# Designing an antibody against an Lrp/AsnC ligand binding domain

The target is an Lrp/AsnC ligand binding domain-containing protein from a Paracoccaceae bacterium.

Target sequence: MHCVFVQFRCTPGRTYEVATAIYDREIVSELFSTSGEWDLIAKVYVPDGADIGHYLSENLFDVPGISRTLTTMTFKAF

Starting antibody Fv, with heavy (HC) and light (LC) chains each numbered sequentially: VH: QVQLQQSRAELARPGASVKMSCKASGYTSNNSAIQWVKQRPGQALEWIGYILMEFGVAKNNQKFKDKATLTADKSSSTAYMQLSSLTSDDSAVYYCARNNPPGSYWGQGTTLTVSS VL: DIVLTQSPAILSVTPGDSVSLSCRASQSVRNYFHWYQQRSHESPRLLITYAAYSMSGIPSRFSGNGSGTDFTLNINSVETEDFGMYFCQQTLNGIATFGGGTKLEIK

In silico complex, binder last:
């Protein structure tokens, strides 16, 4: 599996609702609330051979209340 | 590695309540959903519900809404399930699990026997 | 409630055979569909998530396919360690249900 990080901006007042819906998808390894520009950050493992953008879009990004996302690809864990 | 250690086997009388525990240890256990599953001998798996450890939020199968209460203590990385008004139908093995990628981790199960 | 119907209930095979296990949902679950293995006296193990994606450490002889209502778990060249129960699960909208199971046993 390949590890990526996804940050979410949520509709104001809906962050807990969005966090619960993200957990319901069962693809997120870890999920944190954050301060600043983004409301949530998730650690997501994508299966080898899957198109990362399609996998996330199909299984994660259709959660109601998400206004923006930023996906950060990783290359190597140290 | 994540490990889920469940509490010991329970013997209870009809009408009583029991509270089982599931202690998560290893990397990043605090912000996972902990699932609870029932299995009677020789029977299929039944989903009871989950609890989000970080947020303390639970979602239950409607079948179990008056039977099972899911709670968590995130400071000790422990999830709890309380079963109330026990009957012989509650005799089963109860599993906790964390099914978040990259792995699937299951506790060893807690056997509950309800007998007169 | 979404009902999952597994078939067959029992599969009797010889090691080395290839088999397919079927699970049908009463309504579309899209790809929120998972396969579990449970050997005798063991906890369940997640094999395949989101219909087709193998979990870490799962042998390549296991593969899944399907979407919507009809799902299949394939086991190519069954090994002696593969005998046991197999359960399908759906998780659409965060409400999970399991199928009744297929027992894979030695012929």
């Amino acid at each position: 599996m390949h590890c990526v990080f996804v940050q979410f901006r949520c509709t104001p007042g809906r962050t807990y609702e969005v966090a619960t819906a993200i957990y319901d998808r069962e693809i997120v390894s870890e999920l944190f609330s954050t301060s600043g520009e983004w409301d949530l950050i998730a650690k997501v493992y994508v299966p080898d051979g899957a198109d990362i953008g399609h996998y996330l879009s199909e299984n994660l990004f259709d959660v109601p209340g998400i206004s923006r996302t930023l996906t950060t690809m990783t290359f190597k864990a140290f | 590695q994540v490990q889920l250690q469940q509490s010991r086997a329970e013997l209870a009388r009809p009408g009583a309540s029991v509270k089982m525990s599931c202690k998560a240890s290893g990397y990043t256990s605090n912000n996972s959903a902990i699932q609870w599953v029932k299995q009677r001998p020789g029977q299929a798996l039944e989903w009871i519900g989950y609890i989000l450890m970080e947020f303390g939020v639970a979602k239950n199968n409607q079948k179990f809404k008056d039977k099972a209460t899911l709670t968590a203590d995130k400071s000790s990385s422990t999830a709890y399930m309380q079963l109330s008004s026990l009957t012989s139908d509650d005799s089963a093995v109860y599993y906790c699990a964390r099914n978040n990628p990259p792995g699937s981790y299951w506790g060893q199960g807690t056997t509950l026997t309800v007998s007169s | 409630d979404i009902v999952l119907t597994q078939s067959p209930a029992i599969l009797s095979v010889t090691p080395g055979d290839s088999v397919s296990l079927s699970c049908r949902a009463s309504q579309s679950v899209r790809n929120y569909f998972h396969w579990y293995q449970q050997r005798s006296h063991e906890s369940p193990r997640l094999l395949i998530t989101y219909a087709a994606y193998s979990m870490s450490g799962i042998p390549s002889r296991f593969s899944g396919n399907g979407s919507g209502t009809d799902f299949t778990l394939n086991i190519n060249s069954v090994e002696t360690e593969d005998f046991g129960m197999y359960f399908c699960q759906q998780t659409l909208n965060g409400i999970a249900t399991f199928g009744g199971g297929t027992k894979l046993e030695i012929k």

All structures and outcomes here are computed predictions, and no binding has been measured.

## Step 1: HC Tyr50Phe + LC Tyr32Asp

What happens when one tyrosine loses its hydroxyl and another becomes an acid?

Result: The pair scores below the starting design, which remains the current lead. Neither design docks convincingly, so contacts cannot explain the difference.

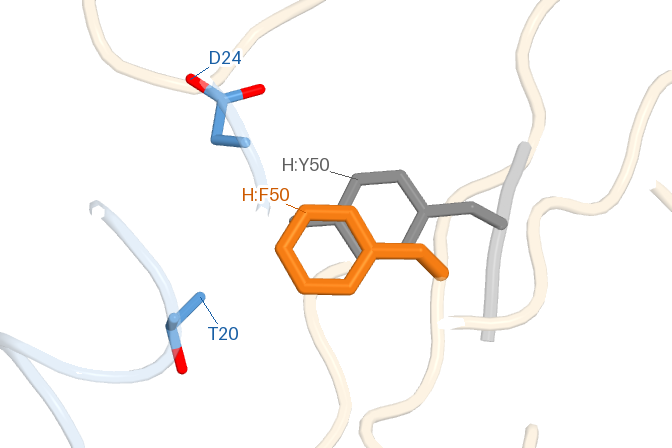
HC Tyr50Phe near target Thr20 and Asp24, with the old side chain gray, the new one orange and target residues blue. Each close-up shows one of several predicted models, with close polar atoms joined by dashes; the discussion ignores those that don't recur across predictions.

## Step 2: HC Asn31Gln + LC Tyr32Phe

How does a longer amide in CDR-H1 fare alongside a less polar ring in CDR-L1?

Result: These mutations are predicted to improve binding greatly, and the variant becomes the current lead. A well-defined pose emerges. HC Gln31 makes a backbone hydrogen bond to target Tyr23 and rests against Glu30, while LC Phe32 lies against target Arg25. Either mutation, or both, could be responsible.

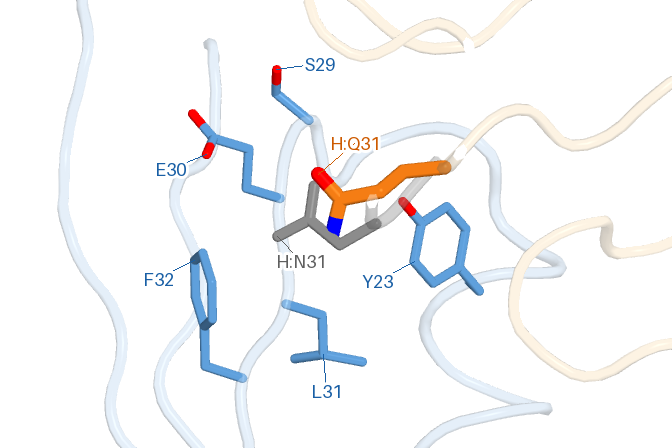
HC Asn31Gln with target Tyr23, Glu30 and Leu31.

## Step 3: HC Phe55Tyr

What does adding a hydroxyl to this CDR-H2 ring do?

Result: The modelled interaction gets weaker, and the mutation is dropped. HC Phe55 covers target Tyr16, Ala19 and Tyr23, whereas tyrosine keeps only Tyr16. This largely nonpolar helix face probably suits a plain ring. A new hydrogen bond from HC Gln31 to the target Leu31 backbone does not compensate.

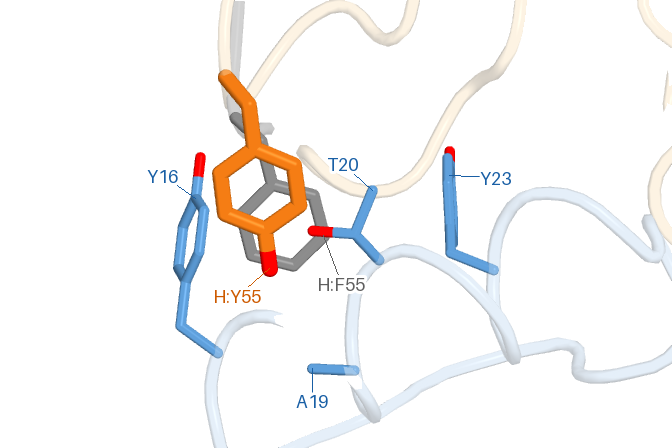
HC Phe55Tyr with target Tyr16, Ala19 and Tyr23.

## Step 4: HC Ala58Thr

How does a branched, polar residue fare at this CDR-H2 position?

Result: The mutation is predicted to be harmless, with no clear gain, and is not kept. Neither side chain makes lasting contact with the target, although HC Gln31 again bonds to the target Leu31 backbone.

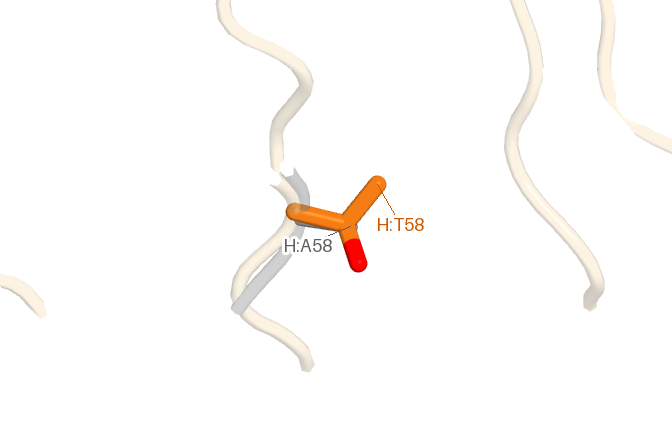
HC Ala58Thr, with no target residue close enough to draw.

## Step 5: HC Phe55Ile + LC Arg30Lys

What follows from trading a ring for a branched chain, and one base for another?

Result: The pair is predicted to destabilize the complex and is discarded. HC Ile55 retains target Tyr16 but loses Ala19 and Tyr23. In CDR-L1, lysine gives up the salt bridge from LC Arg30 to target Asp62. Both swaps preserve general chemistry, so shape and reach may matter.

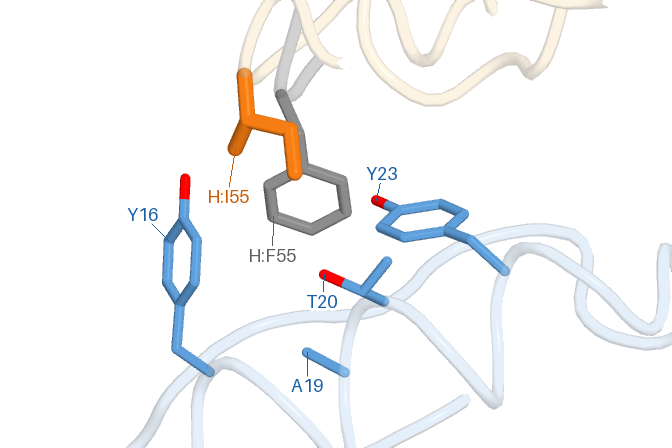
HC Phe55Ile with target Tyr16, Ala19 and Tyr23.

## Step 6: HC Lys59Asp + HC Pro102Leu

What comes of reversing a CDR-H2 charge while replacing a CDR-H3 proline?

Result: The variant scores far below the current lead and has no reliable pose. HC Lys59 forms a salt bridge with target Asp24, which aspartate would be expected to repel. HC Pro102 sits against target Tyr45 and may also stiffen its loop. The two effects cannot be separated.

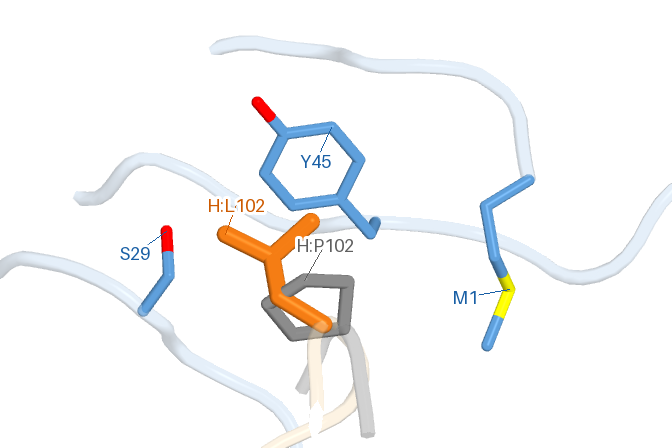
HC Pro102Leu with target Met1, Ser29 and Tyr45.

## Step 7: HC Asn100Tyr + LC Tyr50Gln

What if CDR-H3 gains a ring while CDR-L2 gives one up?

Result: Predicted binding is about the same, so the current lead stands. HC position 100 trades a hydrogen bond to the target Val28 backbone for packing against Tyr23 and Glu26. LC Gln50 preserves tyrosine's contacts with the target Arg25 backbone and Ile27 but loses Asn59. LC Arg30 also approaches the like-charged target Arg25. Gains and losses may cancel.

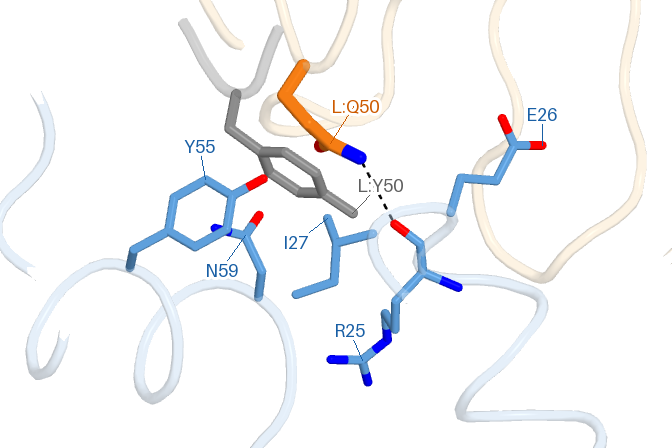
LC Tyr50Gln with target Arg25, Ile27 and Asn59.

## Step 8: HC Gln31Asn + LC Phe32Lys

How does the original CDR-H1 asparagine fare with a lysine in CDR-L1?

Result: The variant scores level with the current lead and is not adopted. HC Asn31 loses the bond to target Tyr23, but touches Glu30 and Phe32 and pairs its backbone with that of Leu31. LC Lys32 leaves target Arg25 to contact Glu26 and hydrogen-bond to Asn59. Elsewhere, HC Glu54 bonds to target Ser33, and LC Tyr50 reaches target Pro47. A different contact network apparently serves equally well.

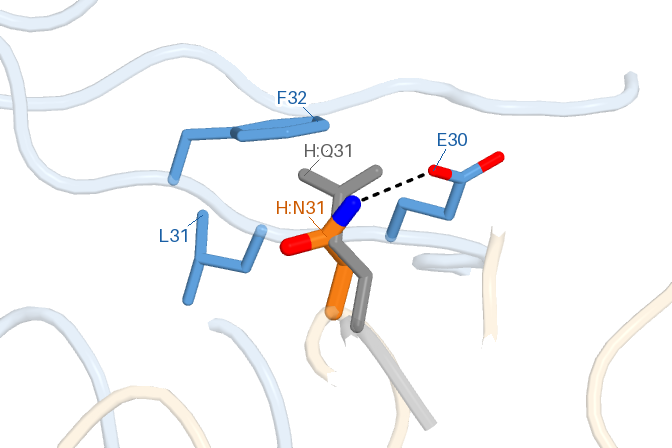
HC Gln31Asn with target Glu30, Leu31 and Phe32, the old binder laid onto the new pose.

## Step 9: LC Asn31Arg

What happens when a short CDR-L1 amide becomes long and positive?

Result: Arginine is predicted to impair binding and is rejected. LC Asn31 hydrogen-bonds to target Glu58 and Asn59, while arginine finds no stable partner despite the nearby acid. It may be too long. New contacts from HC Asn100 to target Tyr23 and LC Tyr50 to target Asn59 do not offset the loss.

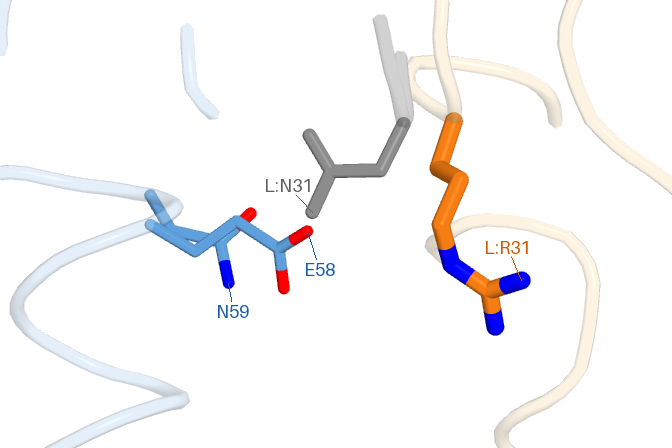
LC Asn31Arg with target Glu58 and Asn59.

## Step 10: HC Phe55Asp + LC Ser54Glu

What do new acids in CDR-H2 and CDR-L2 do?

Result: Together they are predicted to be harmful and are left behind. HC Asp55 only grazes target Tyr16, abandoning Ala19 and Tyr23, and HC Thr28 loses contact with target Glu30. LC position 54 engages the target in neither form, making the missing ring the likelier cause.

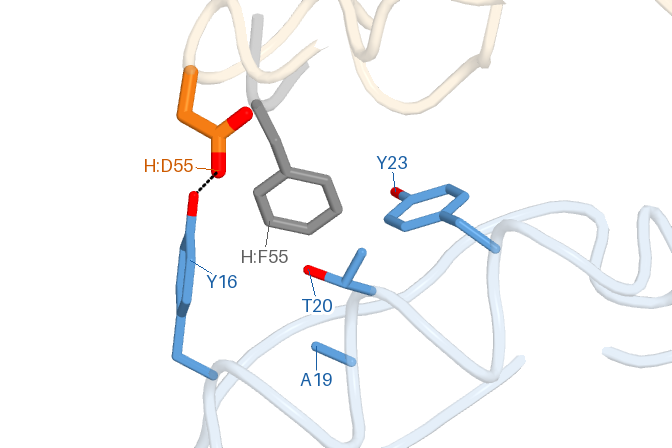
HC Phe55Asp with target Tyr16, Ala19 and Tyr23.

## Step 11: HC Lys59Tyr + HC Pro101Leu

How do an aromatic residue in CDR-H2 and a leucine in CDR-H3 fare together?

Result: The modelled interaction gets much weaker, and the current lead stays. No dependable pose remains. The mutations remove both the HC Lys59 salt bridge to target Asp24 and the HC Pro101 ring that nestles against target Ile27 and Tyr45. As in step 6, lysine and proline change together, so neither can be singled out.

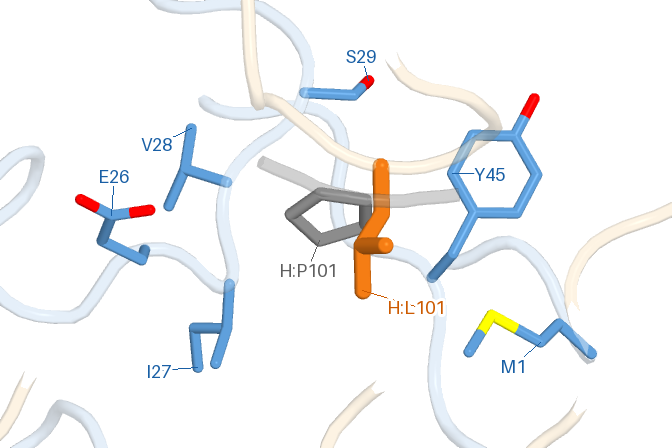
HC Pro101Leu with target Ile27, Val28 and Tyr45.

## Step 12: HC Glu54Val + HC Ala58Thr

What happens when a CDR-H2 acid turns nonpolar and the threonine returns?

Result: The pair is predicted to stabilize the complex, giving a new current lead. HC Glu54 has no steady partner, but valine packs against the target Tyr23 ring. HC Thr58 still makes no lasting contact and was neutral alone, so valine probably supplies the gain.

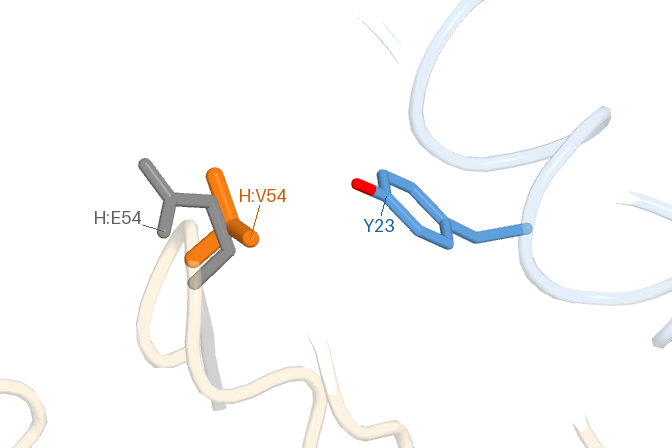
HC Glu54Val with target Tyr23.

## Step 13: HC Tyr27Ser + LC Phe32Arg

What follows when rings in CDR-H1 and CDR-L1 give way to polar residues?

Result: The variant scores below the current lead and is set aside. Serine loses the hydrogen bond and packing between HC Tyr27 and target Glu30. LC Arg32 gains a salt bridge to target Asp62 but lies against the positive Arg25, and HC Asn99 loses target Glu26. Since lysine at LC position 32 was tolerated in step 8, charge alone is an unlikely explanation.

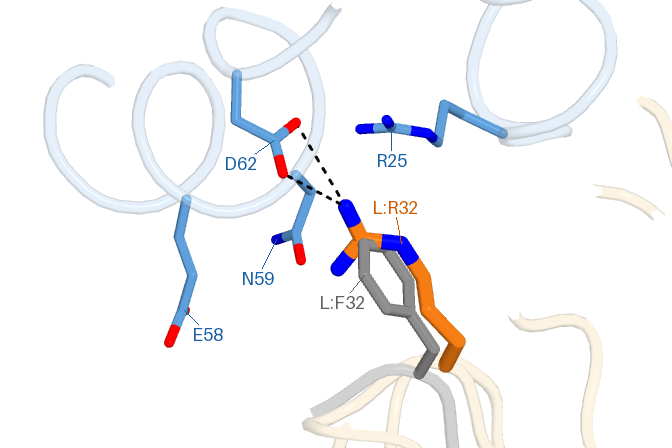
LC Phe32Arg with target Arg25 and Asp62.

## Step 14: HC Arg98Gly + LC Tyr53Leu

How do glycine in CDR-H3 and leucine in CDR-L2 affect the complex?

Result: They are predicted to impair binding severely and are not retained. The pose becomes uncertain. LC Tyr53 spans target Pro47, Ala50 and Tyr55, a surface that leucine may cover poorly. HC Arg98 only brushes target Ser29, but it could support its loop's shape. Either loss could matter.

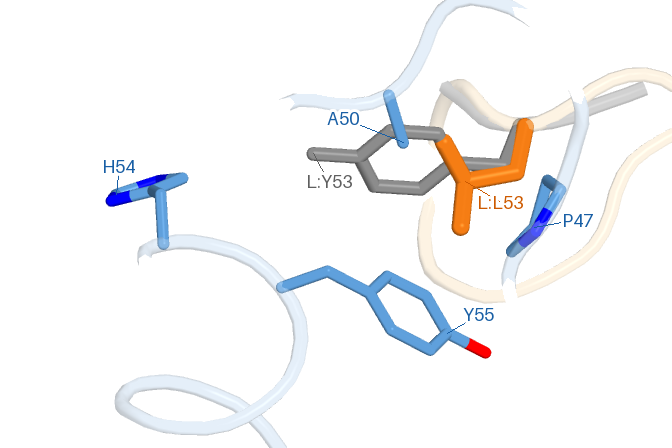
LC Tyr53Leu with target Pro47, Ala50 and Tyr55, the variant laid onto the earlier design's pose.

## Step 15: HC Ala33Leu

What does a larger nonpolar side chain do in CDR-H1?

Result: The modelled interaction gets much stronger, and this variant becomes the current lead. Alanine has no steady contact, whereas leucine lightly touches target Tyr23, Asp24 and Glu26. HC Asn100 also settles against target Glu26. Such modest contacts do not fully explain the gain; leucine may help position neighboring loops.

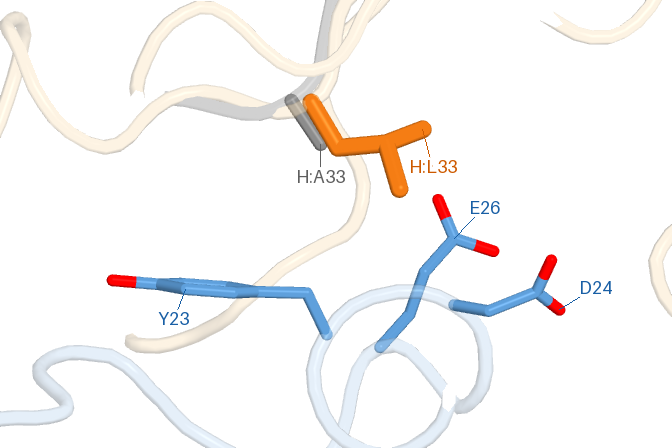
HC Ala33Leu with target Tyr23, Asp24 and Glu26.

## Step 16: LC Tyr50Ser

What happens when this CDR-L2 tyrosine shrinks to serine?

Result: Predicted binding hardly changes, and the mutation is not kept. Serine gives up tyrosine's hydrogen bond to the target Arg25 backbone and its packing on Ile27, only skimming Tyr55 and Asn59. HC Asn100 gains a bond to the target Val28 backbone, HC Asn99 loses target Glu26, and LC Arg30 nears target Arg25. Despite its contacts, the ring appears dispensable.

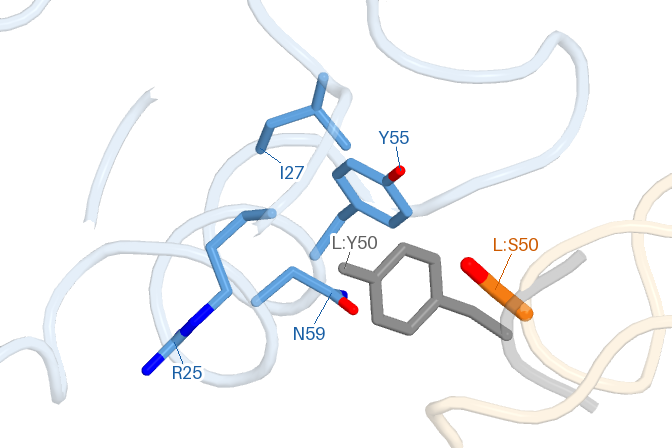
LC Tyr50Ser with target Arg25, Ile27, Tyr55 and Asn59.

## The final design and what the target favors

The best design comes from step 15 and carries HC Asn31Gln + HC Ala33Leu + HC Glu54Val + HC Ala58Thr + LC Tyr32Phe. It scores far above the start, with a confidently predicted interface.

Final sequence: VH: QVQLQQSRAELARPGASVKMSCKASGYTSNQSLIQWVKQRPGQALEWIGYILMVFGVTKNNQKFKDKATLTADKSSSTAYMQLSSLTSDDSAVYYCARNNPPGSYWGQGTTLTVSS VL: DIVLTQSPAILSVTPGDSVSLSCRASQSVRNFFHWYQQRSHESPRLLITYAAYSMSGIPSRFSGNGSGTDFTLNINSVETEDFGMYFCQQTLNGIATFGGGTKLEIK

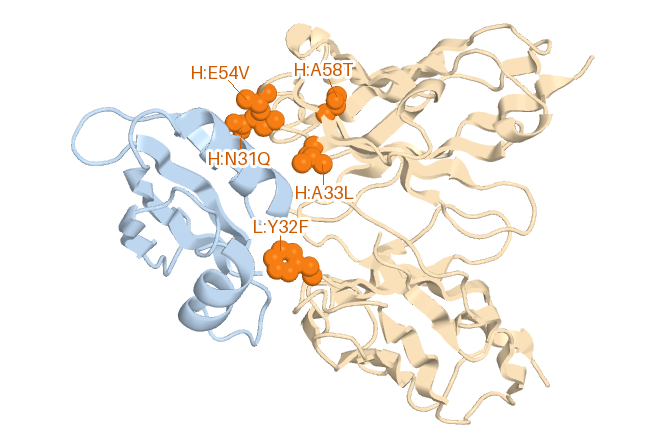
The final complex, with the target pale blue, the binder pale orange and side chains that differ from the start as orange spheres.

The predictions favor nonpolar cover for the target helix bearing Tyr16, Ala19, Thr20 and Tyr23, supplied by HC Leu52, Val54 and Phe55, with HC Leu33 nearby. HC Pro101 and Pro102 meet target Tyr45, and the LC Tyr53 ring covers target Pro47, Ala50 and Tyr55.

The target's acids take polar partners in the model. Asp24 pairs with HC Lys59 and Tyr50, Glu26 with HC Gln35, Glu30 with HC Tyr27, Glu58 with the short amide of LC Asn31, and Asp62 with LC Arg30.

The predictions argue against replacing HC Phe55 or putting arginine at LC position 31. Changing HC Lys59, the CDR-H3 prolines, HC Arg98 or LC Tyr53 also looks risky, though that evidence comes only from paired mutations. HC position 58 and LC position 50 appear more forgiving.